The starting design is a 93-residue minibinder made of two long helices joined by a short loop. It lies along a helical stretch of its target, a HEAT repeat domain-containing protein from the Cyanobacteriota/Melainabacteria group. Every structure and effect described here is a prediction, with no binding measurements behind it.

Target sequence: MSDYQSSFQSITDLIQGTAQSLKSKFDSFTFKLLVNGLKHEDYEAVVTSIEQLAKEKNPMAIPPLFFVYKAHPIVKAREKAWKAIEIIGDKAEVEKLTEGKETEDAVKALIQHYGNFKRN

Starting design: SEEEEEEIAEEIEELMEELQKLMAEAAELEDEIDELEEAVEESGVALDEELMEKVESLQRAIEKLAEKFQRLPELVKRIERKAEEVQRRQERQ

This is the structural model for those sequences.
């Protein structure tokens, strides 16, 4: 009885673990791709990246989105980046972590809190 | 009975063969992800149409494979139920 249940559970765990590992690996790759897209010189590529990052709701996107919000030359891109932050995370928490800081220090504080997006 | 036990063993073997096949397909897709990731890192790739088409194609392949994996747990449960019934009959004897 217990040997059968243990064996079948192990097979089920393997099935679920394999599928989840593959999806996690693909999601990690696409996240890196989208974050790189935020640095694209074409405005439409930046907007596409912002919109997809907001849809994914990965909080590790908050630091690079905040950099776009503070530093991107196009006002509309900055506005979209802030809206994406509002969708992904806690607006008040981001404001608290960044208040009174220059952009570089604010991004470092966000990385410390939300994780290093360059290592995902 | 021994015949029932042999049928269960055959079903488990078939399950494990299918699982191994699907795991090999998953490994191939993982390799494709790695290759694409390396290409993006080396070239400093922009989000162009060709790259997005490759990403979408890979996403569809992963989704199809995930659907195949999703069907296996029901087969596992059917085999498990047969094994439990056989064991209950042996314990009552």
């Amino acid at each position: 009885m217990s040997d059968y249940q243990s064996s079948f559970q192990s097979i089920t765990d393997l099935i679920q673990g394999t599928a989840q590992s593959l999806k996690s690996k693909f999601d990690s790759f696409t996240f890196k791709l989208l974050v790189n897209g935020l640095k694209h010189e074409d405005y439409e590529a930046v907007v596409t990246s912002i919109e997809q990052l907001a849809k994914e709701k990965n909080p590790m996107a908050i630091p690079p989105l905040f950099f776009v919000y503070k530093a991107h030359p196009i006002v509309k891109a900055r506005e979209k980046a802030w809206k994406a932050i509002e969708i992904i995370g806690d607006k008040a928490e981001v404001e608290k972590l960044t208040e009174g800081k220059e952009t570089e220090d604010a991004v470092k504080a966000l990385i410390q809190h939300y994780g290093n997006f360059k290592r995902n | 009975s021994e015949e029932e036990e042999e049928e269960i063993a055959e079903e488990i073997e078939e399950l494990m063969e299918e699982l191994q096949k699907l795991m090999a397909e998953a490994a191939e897709l993982e390799d494709e992800i790695d290759e694409l990731e390396e290409a993006v890192e080396e070239s400093g790739v922009a989000l162009d149409e060709e790259l997005m088409e490759k990403v979408e194609s890979l996403q569809r392949a992963i989704e199809k494979l995930a659907e195949k994996f999703q069907r296996l747990p029901e087969l596992v449960k059917r085999i498990e139920r047969k094994a439990e019934e056989v064991q209950r009959r042996q314990e009552r004897q």

The interface is mostly hydrophobic. At one end, binder Ile12, Val76 and Ile79 gather around target Phe8. In the middle, binder Phe69 covers target Ile15, Thr18 and Ala19. Nearer the loop, binder Ile33, Val55, Leu58 and Ile62 surround target Phe26, and binder Asp34 forms a salt bridge with target Lys25. Every substitution below is made in the binder and judged against the parent sequence, the best design up to that point.

## Step 1: Positions 33, 80 and 83

Changing isoleucine 33 to phenylalanine, glutamate 80 to tyrosine and alanine 83 to tyrosine makes predicted binding much weaker. The rings keep the old contacts, and Tyr80 adds target Gln5, but binder Val55 and Leu58 lose target Phe26. Added bulk may pry the surfaces apart, though no one substitution can be blamed.

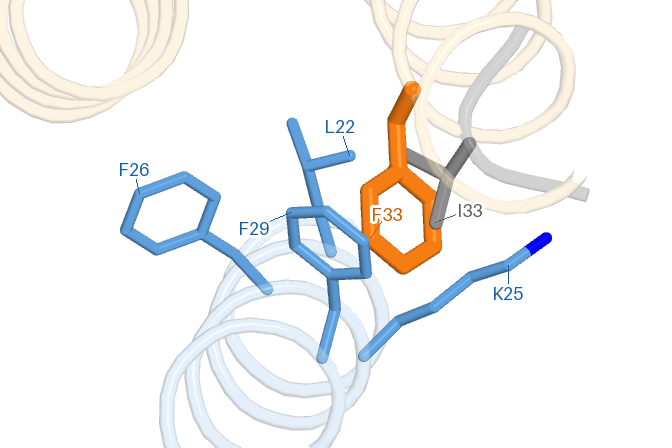
Isoleucine 33 to phenylalanine beside target Leu22, Lys25, Phe26 and Phe29, with the old side chain gray, the new one orange and target residues blue. Only one of the repeated predictions is pictured each time, with dashes for its possible hydrogen bonds; the text follows the consensus of the predictions, so the two can differ.

## Step 2: Positions 34, 59 and 69

Aspartate 34 to leucine, glutamine 59 to asparagine and phenylalanine 69 to alanine together leave predicted binding about the same. The salt bridge to target Lys25 disappears, and Asn59 trades target Phe26 for a hydrogen bond to Lys23. The binder shifts, with Ala69 making a backbone hydrogen bond to target Gln16. Gains and losses may cancel.

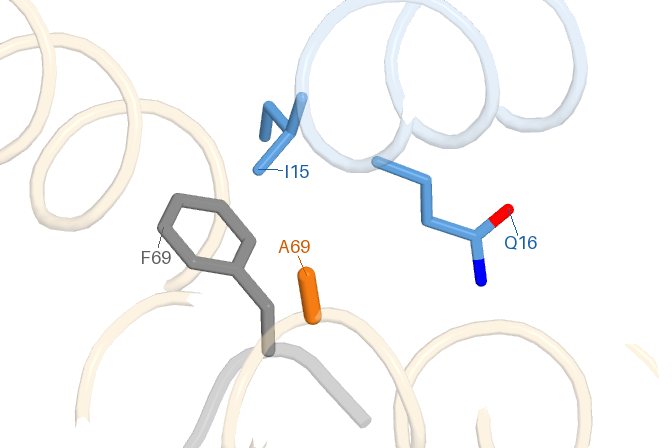
Phenylalanine 69 to alanine near target Ile15 and Gln16, with the old binder laid onto the new pose.

## Step 3: Positions 46, 62 and 69

With alanine 46 to isoleucine, isoleucine 62 to valine and phenylalanine 69 to leucine, expected affinity is essentially unchanged. Ile46 meets target His40 more fully, while Val62 and Leu69 keep their predecessors' partners. Smaller hydrophobic side chains seem tolerable at 62 and 69, at least in this combination.

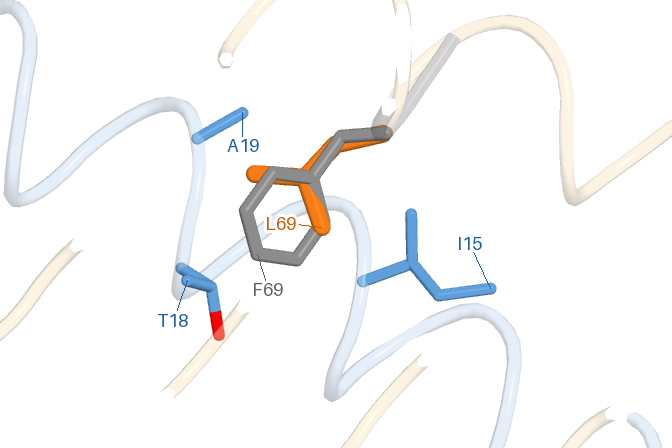
Phenylalanine 69 to leucine beside target Ile15, Thr18 and Ala19.

## Step 4: Position 62

Isoleucine 62 to leucine is expected to reduce affinity. This second-helix residue still touches target Leu22 and Phe26, but neighboring binder Leu58 loses Phe26. Since valine was tolerated, branching next to the backbone may suit this site better than leucine's shape.

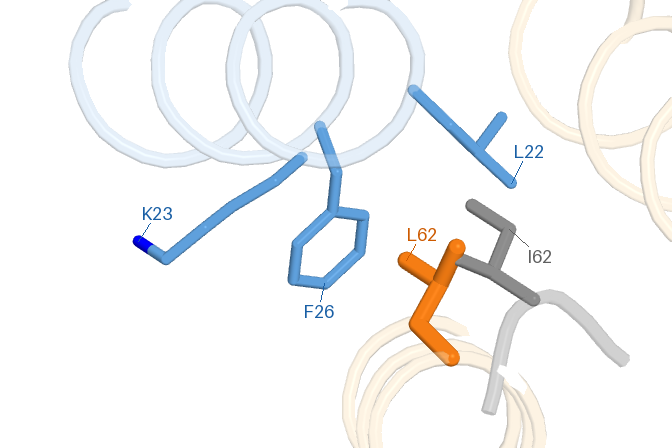
Isoleucine 62 to leucine among target Leu22, Lys23 and Phe26.

## Step 5: Position 91

Glutamate 91 to aspartate makes no appreciable difference to predicted binding. Near the binder's C-terminus, neither acidic side chain holds a lasting contact with the target.

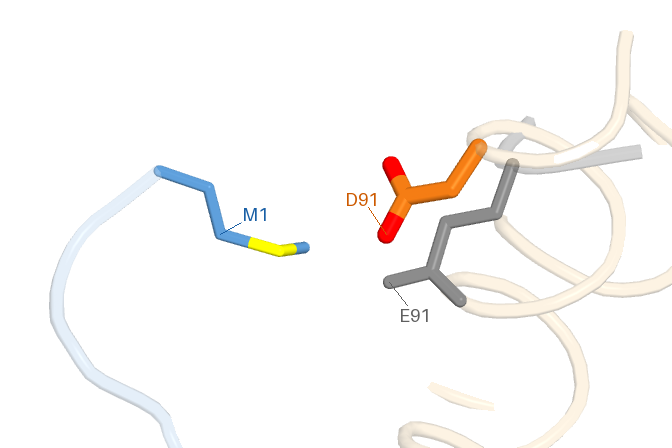
Glutamate 91 to aspartate, shown with target Met1.

## Step 6: Position 87

Changing glutamine 87 to tryptophan yields a comparable predicted binder. The residue exchanges target Met1 for Tyr4, so an aromatic pairing at this edge of the interface apparently adds little.

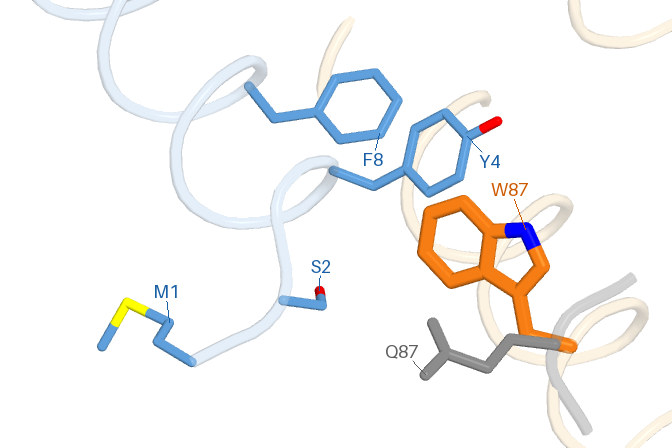
Glutamine 87 to tryptophan near target Met1, Ser2, Tyr4 and Phe8.

## Step 7: Positions 37, 59 and 69

Predicted binding is weaker with glutamate 37 to methionine, glutamine 59 to glutamate and phenylalanine 69 to isoleucine. Met37 and Glu59 retain target Phe29 and Phe26, respectively. Ile69 keeps target Ile15 but swaps Thr18 and Ala19 for Gln16, and binder Pro73 loses Ile15. Either the rearranged packing or the altered charges could be responsible.

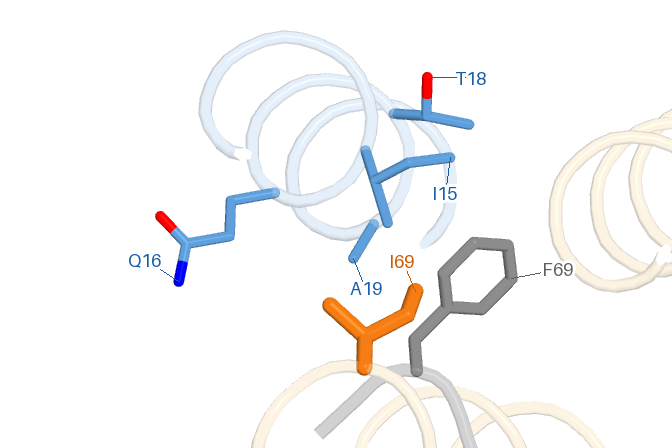
Phenylalanine 69 to isoleucine beside target Ile15, Gln16, Thr18 and Ala19.

## Step 8: Positions 19, 30 and 40

Leucine 19 to asparagine, glutamate 30 to arginine and valine 40 to threonine, all in the first helix, give a far poorer predicted binder. Asn19 only grazes target Leu14 and Ile15, Thr40 loses target Phe29, and Arg30 puts a positive charge against target Lys25. Lost hydrophobic contact and charge repulsion are both plausible causes.

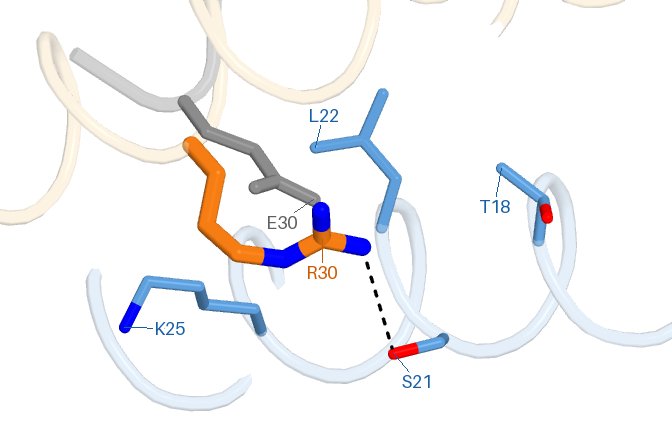
Glutamate 30 to arginine near target Thr18, Ser21, Leu22 and Lys25.

## Step 9: Position 69

Phenylalanine 69 to serine makes predicted binding stronger, and this variant becomes the parent sequence. Ser69 keeps target Ile15, gives up Thr18 and Ala19, and gains a backbone hydrogen bond to Gln16. The binder resettles, bringing its Leu15, Met16 and Leu19 against target Phe8.

Removing the ring probably lets the helix approach more closely. Alanine produced a similar shift in step 2 without a net gain, perhaps because the accompanying substitutions offset it.

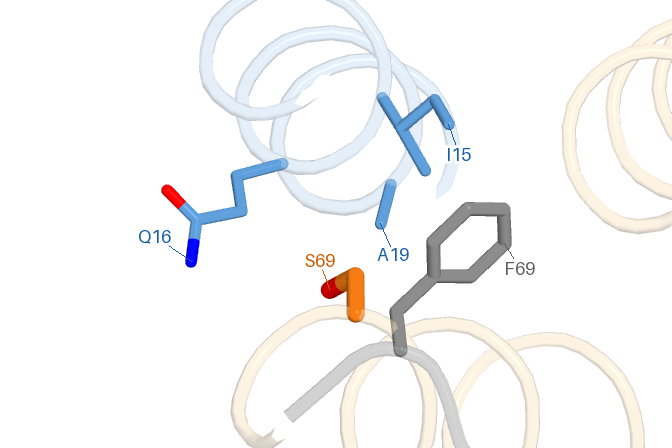
Phenylalanine 69 to serine near target Ile15, Gln16 and Ala19, with the old binder laid onto the new pose.

## Step 10: Position 80

Expected affinity holds steady with glutamate 80 to arginine. In the shifted pose, either side chain rests against target Gln5, an uncharged neighbor that seems indifferent to the charge reversal.

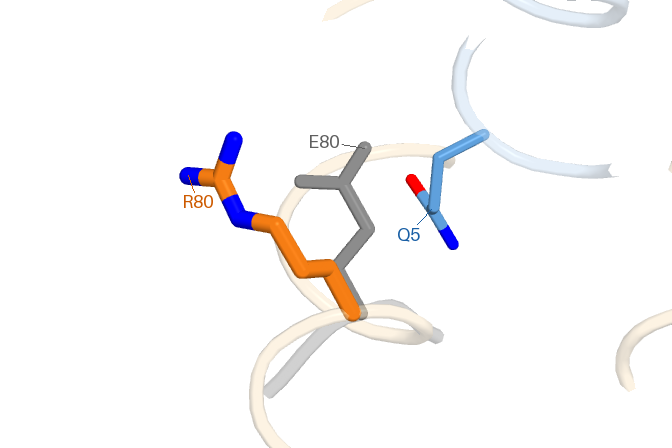
Glutamate 80 to arginine beside target Gln5.

## Step 11: Positions 33, 34 and 56

Isoleucine 33 to lysine, aspartate 34 to glutamate and glutamate 56 to tyrosine are together expected to reduce affinity. Lys33 keeps target Phe26 but loses Leu22. The salt bridges to target Lys25 vanish, both from position 34 and from binder Glu37, which had formed one in the shifted pose. Tyr56 reaches target Gln52 and Glu56, apparently without making up for these losses.

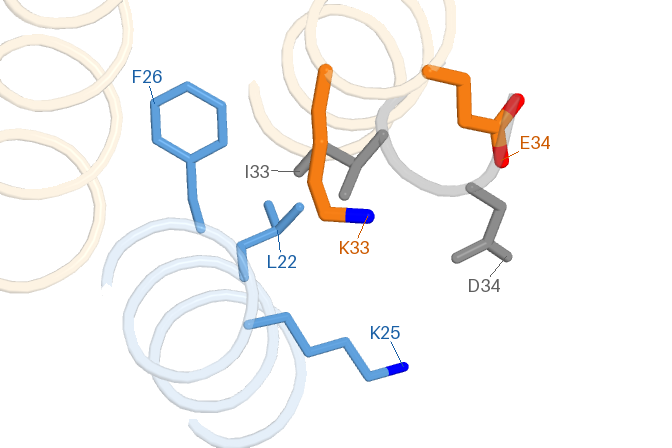
Isoleucine 33 to lysine and aspartate 34 to glutamate near target Leu22, Lys25 and Phe26.

## Step 12: Position 37

Predicted binding is much weaker after changing glutamate 37 to leucine. Leucine still touches target Lys25 and Phe29 but cannot form the salt bridge. With only one substitution involved, this strongly suggests that the charge pairing matters in this pose.

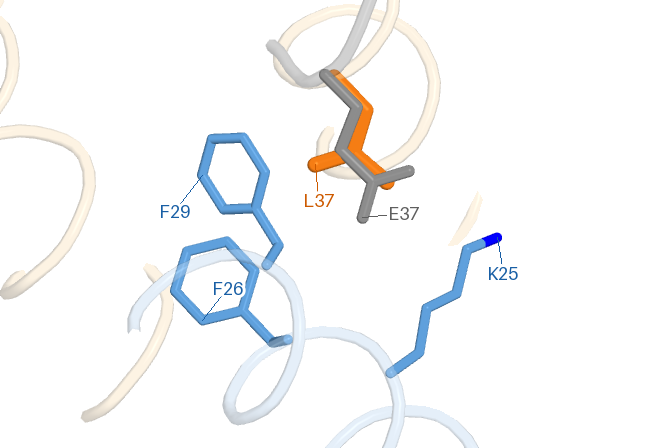
Glutamate 37 to leucine beside target Lys25, Phe26 and Phe29.

## Step 13: Positions 47, 59 and 80

The combination of leucine 47 to proline, glutamine 59 to arginine and glutamate 80 to glutamine is expected to enhance affinity, and all three enter the parent sequence. In the loop, Pro47 keeps target Leu33 and adds Leu34 and Gly37. Arg59 leaves target Phe26 to form salt bridges with Asp27 and Glu56, while Gln80 only brushes target Gln5. A snugger loop and complementary charges are the likely contributors, but neither is tested alone.

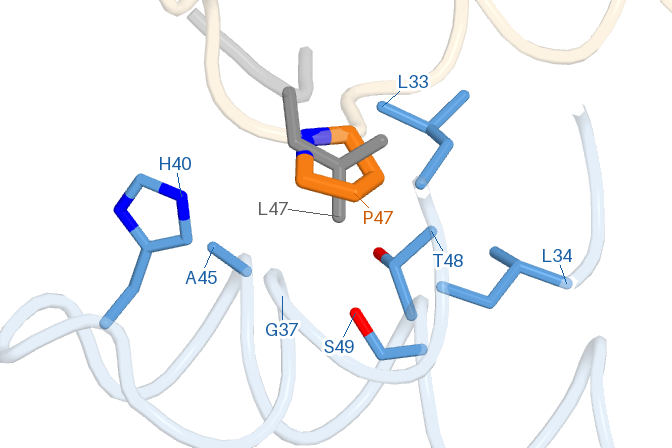
Leucine 47 to proline near target Leu33, Leu34, Gly37 and His40.

## Step 14: Position 26

Alanine 26 to asparagine gives a poorer predicted binder. Alanine hardly reaches target Thr18 and Leu22, whereas asparagine presses against both. Farther along the first helix, binder Met16 and Leu19 lose target Phe8, suggesting that the larger, polar side chain nudges the helix out of place.

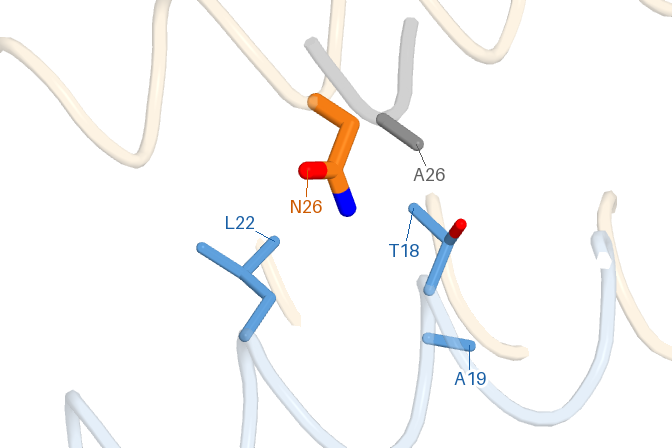
Alanine 26 to asparagine beside target Thr18, Ala19 and Leu22.

## Step 15: Positions 55, 62 and 80

Valine 55 to leucine, isoleucine 62 to tyrosine and glutamine 80 to glutamate are expected to reduce affinity sharply. Leu55, Tyr62 and binder Leu36 all lose target Phe26, and binder Glu37 loses its salt bridge. Glu80 returns to target Gln5, as in the earlier parent sequence, so crowding around Phe26 is the likelier cause.

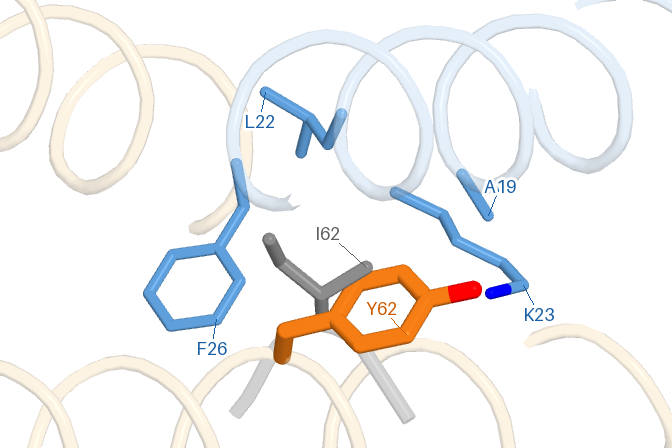
Isoleucine 62 to tyrosine among target Ala19, Leu22, Lys23 and Phe26.

## Step 16: Positions 36, 37 and 76

With leucine 36 to arginine, glutamate 37 to methionine and valine 76 to glutamate, predicted binding is far weaker. The variant cannot be placed reliably on the target, so its contacts are unknown. It puts charges where hydrophobic side chains met target Phe26 and Phe8 and removes an acidic partner of target Lys25, any of which could be costly.

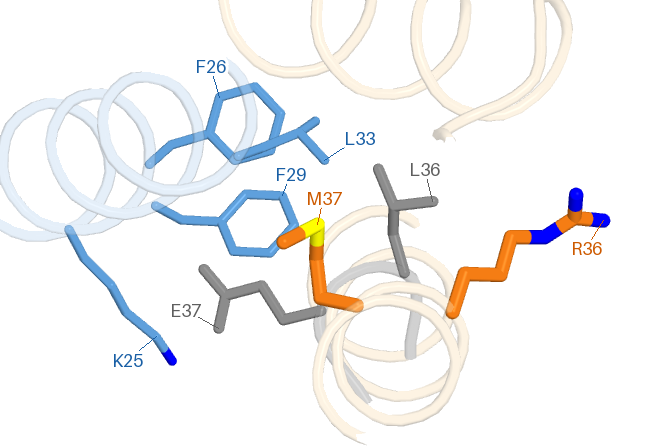
Glutamate 37 to methionine and leucine 36 to arginine near target Lys25, Phe26, Phe29 and Leu33, with the variant laid onto the earlier design's pose.

## Step 17: Positions 22, 33 and 80

Leucine 22 to tryptophan, isoleucine 33 to tyrosine and glutamine 80 to threonine make a poorer predicted binder. Trp22 extends from target Ile15 to Thr18 and Ala19, Tyr33 exchanges target Leu22 for Lys25 and Phe29, and Thr80 touches target Gln5. However, binder Asp34 loses its salt bridge and binder Leu36 leaves target Phe26. The large rings may displace more useful contacts than they add.

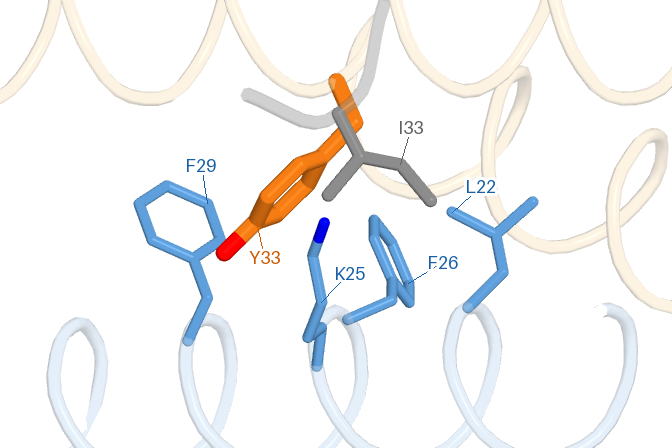
Isoleucine 33 to tyrosine beside target Leu22, Lys25, Phe26 and Phe29.

## What the predictions favor

The best design comes from step 13 and carries Pro47, Arg59, Ser69 and Gln80. It is a better predicted binder than the starting design, and its interface is modelled with confidence.

Final design: SEEEEEEIAEEIEELMEELQKLMAEAAELEDEIDELEEAVEESGVAPDEELMEKVESLRRAIEKLAEKSQRLPELVKRIQRKAEEVQRRQERQ

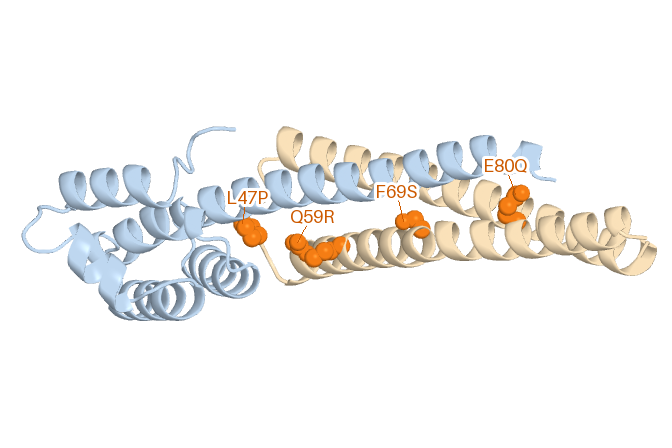
The whole final complex, with the target pale blue, the binder pale orange and side chains that differ from the start as orange spheres.

The predictions favor aliphatic side chains around the target's aromatic residues. Binder Ile12, Leu15, Met16, Leu19 and Val76 enclose target Phe8, while binder Ile33, Leu36, Val55, Leu58 and Ile62 enclose target Phe26. Shape matters here, since even leucine at 62 weakens predicted binding. Between these clusters, small residues are favored: alanine at binder position 26, and serine at 69, facing target Ile15 and Gln16.

Complementary charges border this hydrophobic strip. Binder Asp34 and Glu37 pair with target Lys25, with the clearest evidence for Glu37. Binder Arg59, facing target Asp27 and Glu56, and Pro47, against target Leu33, Leu34 and Gly37, are supported only as part of a combination. Binder positions 80, 87 and 91 show little preference in their single substitutions.

The predictions argue against removing the acid at 37 and, less directly because these substitutions came in groups, against bulky rings at 33 or 62 and polar or charged residues in the hydrophobic clusters. New contacts alone are a poor guide, as several variants gain them while disturbing the fit around target Phe8, Lys25 or Phe26.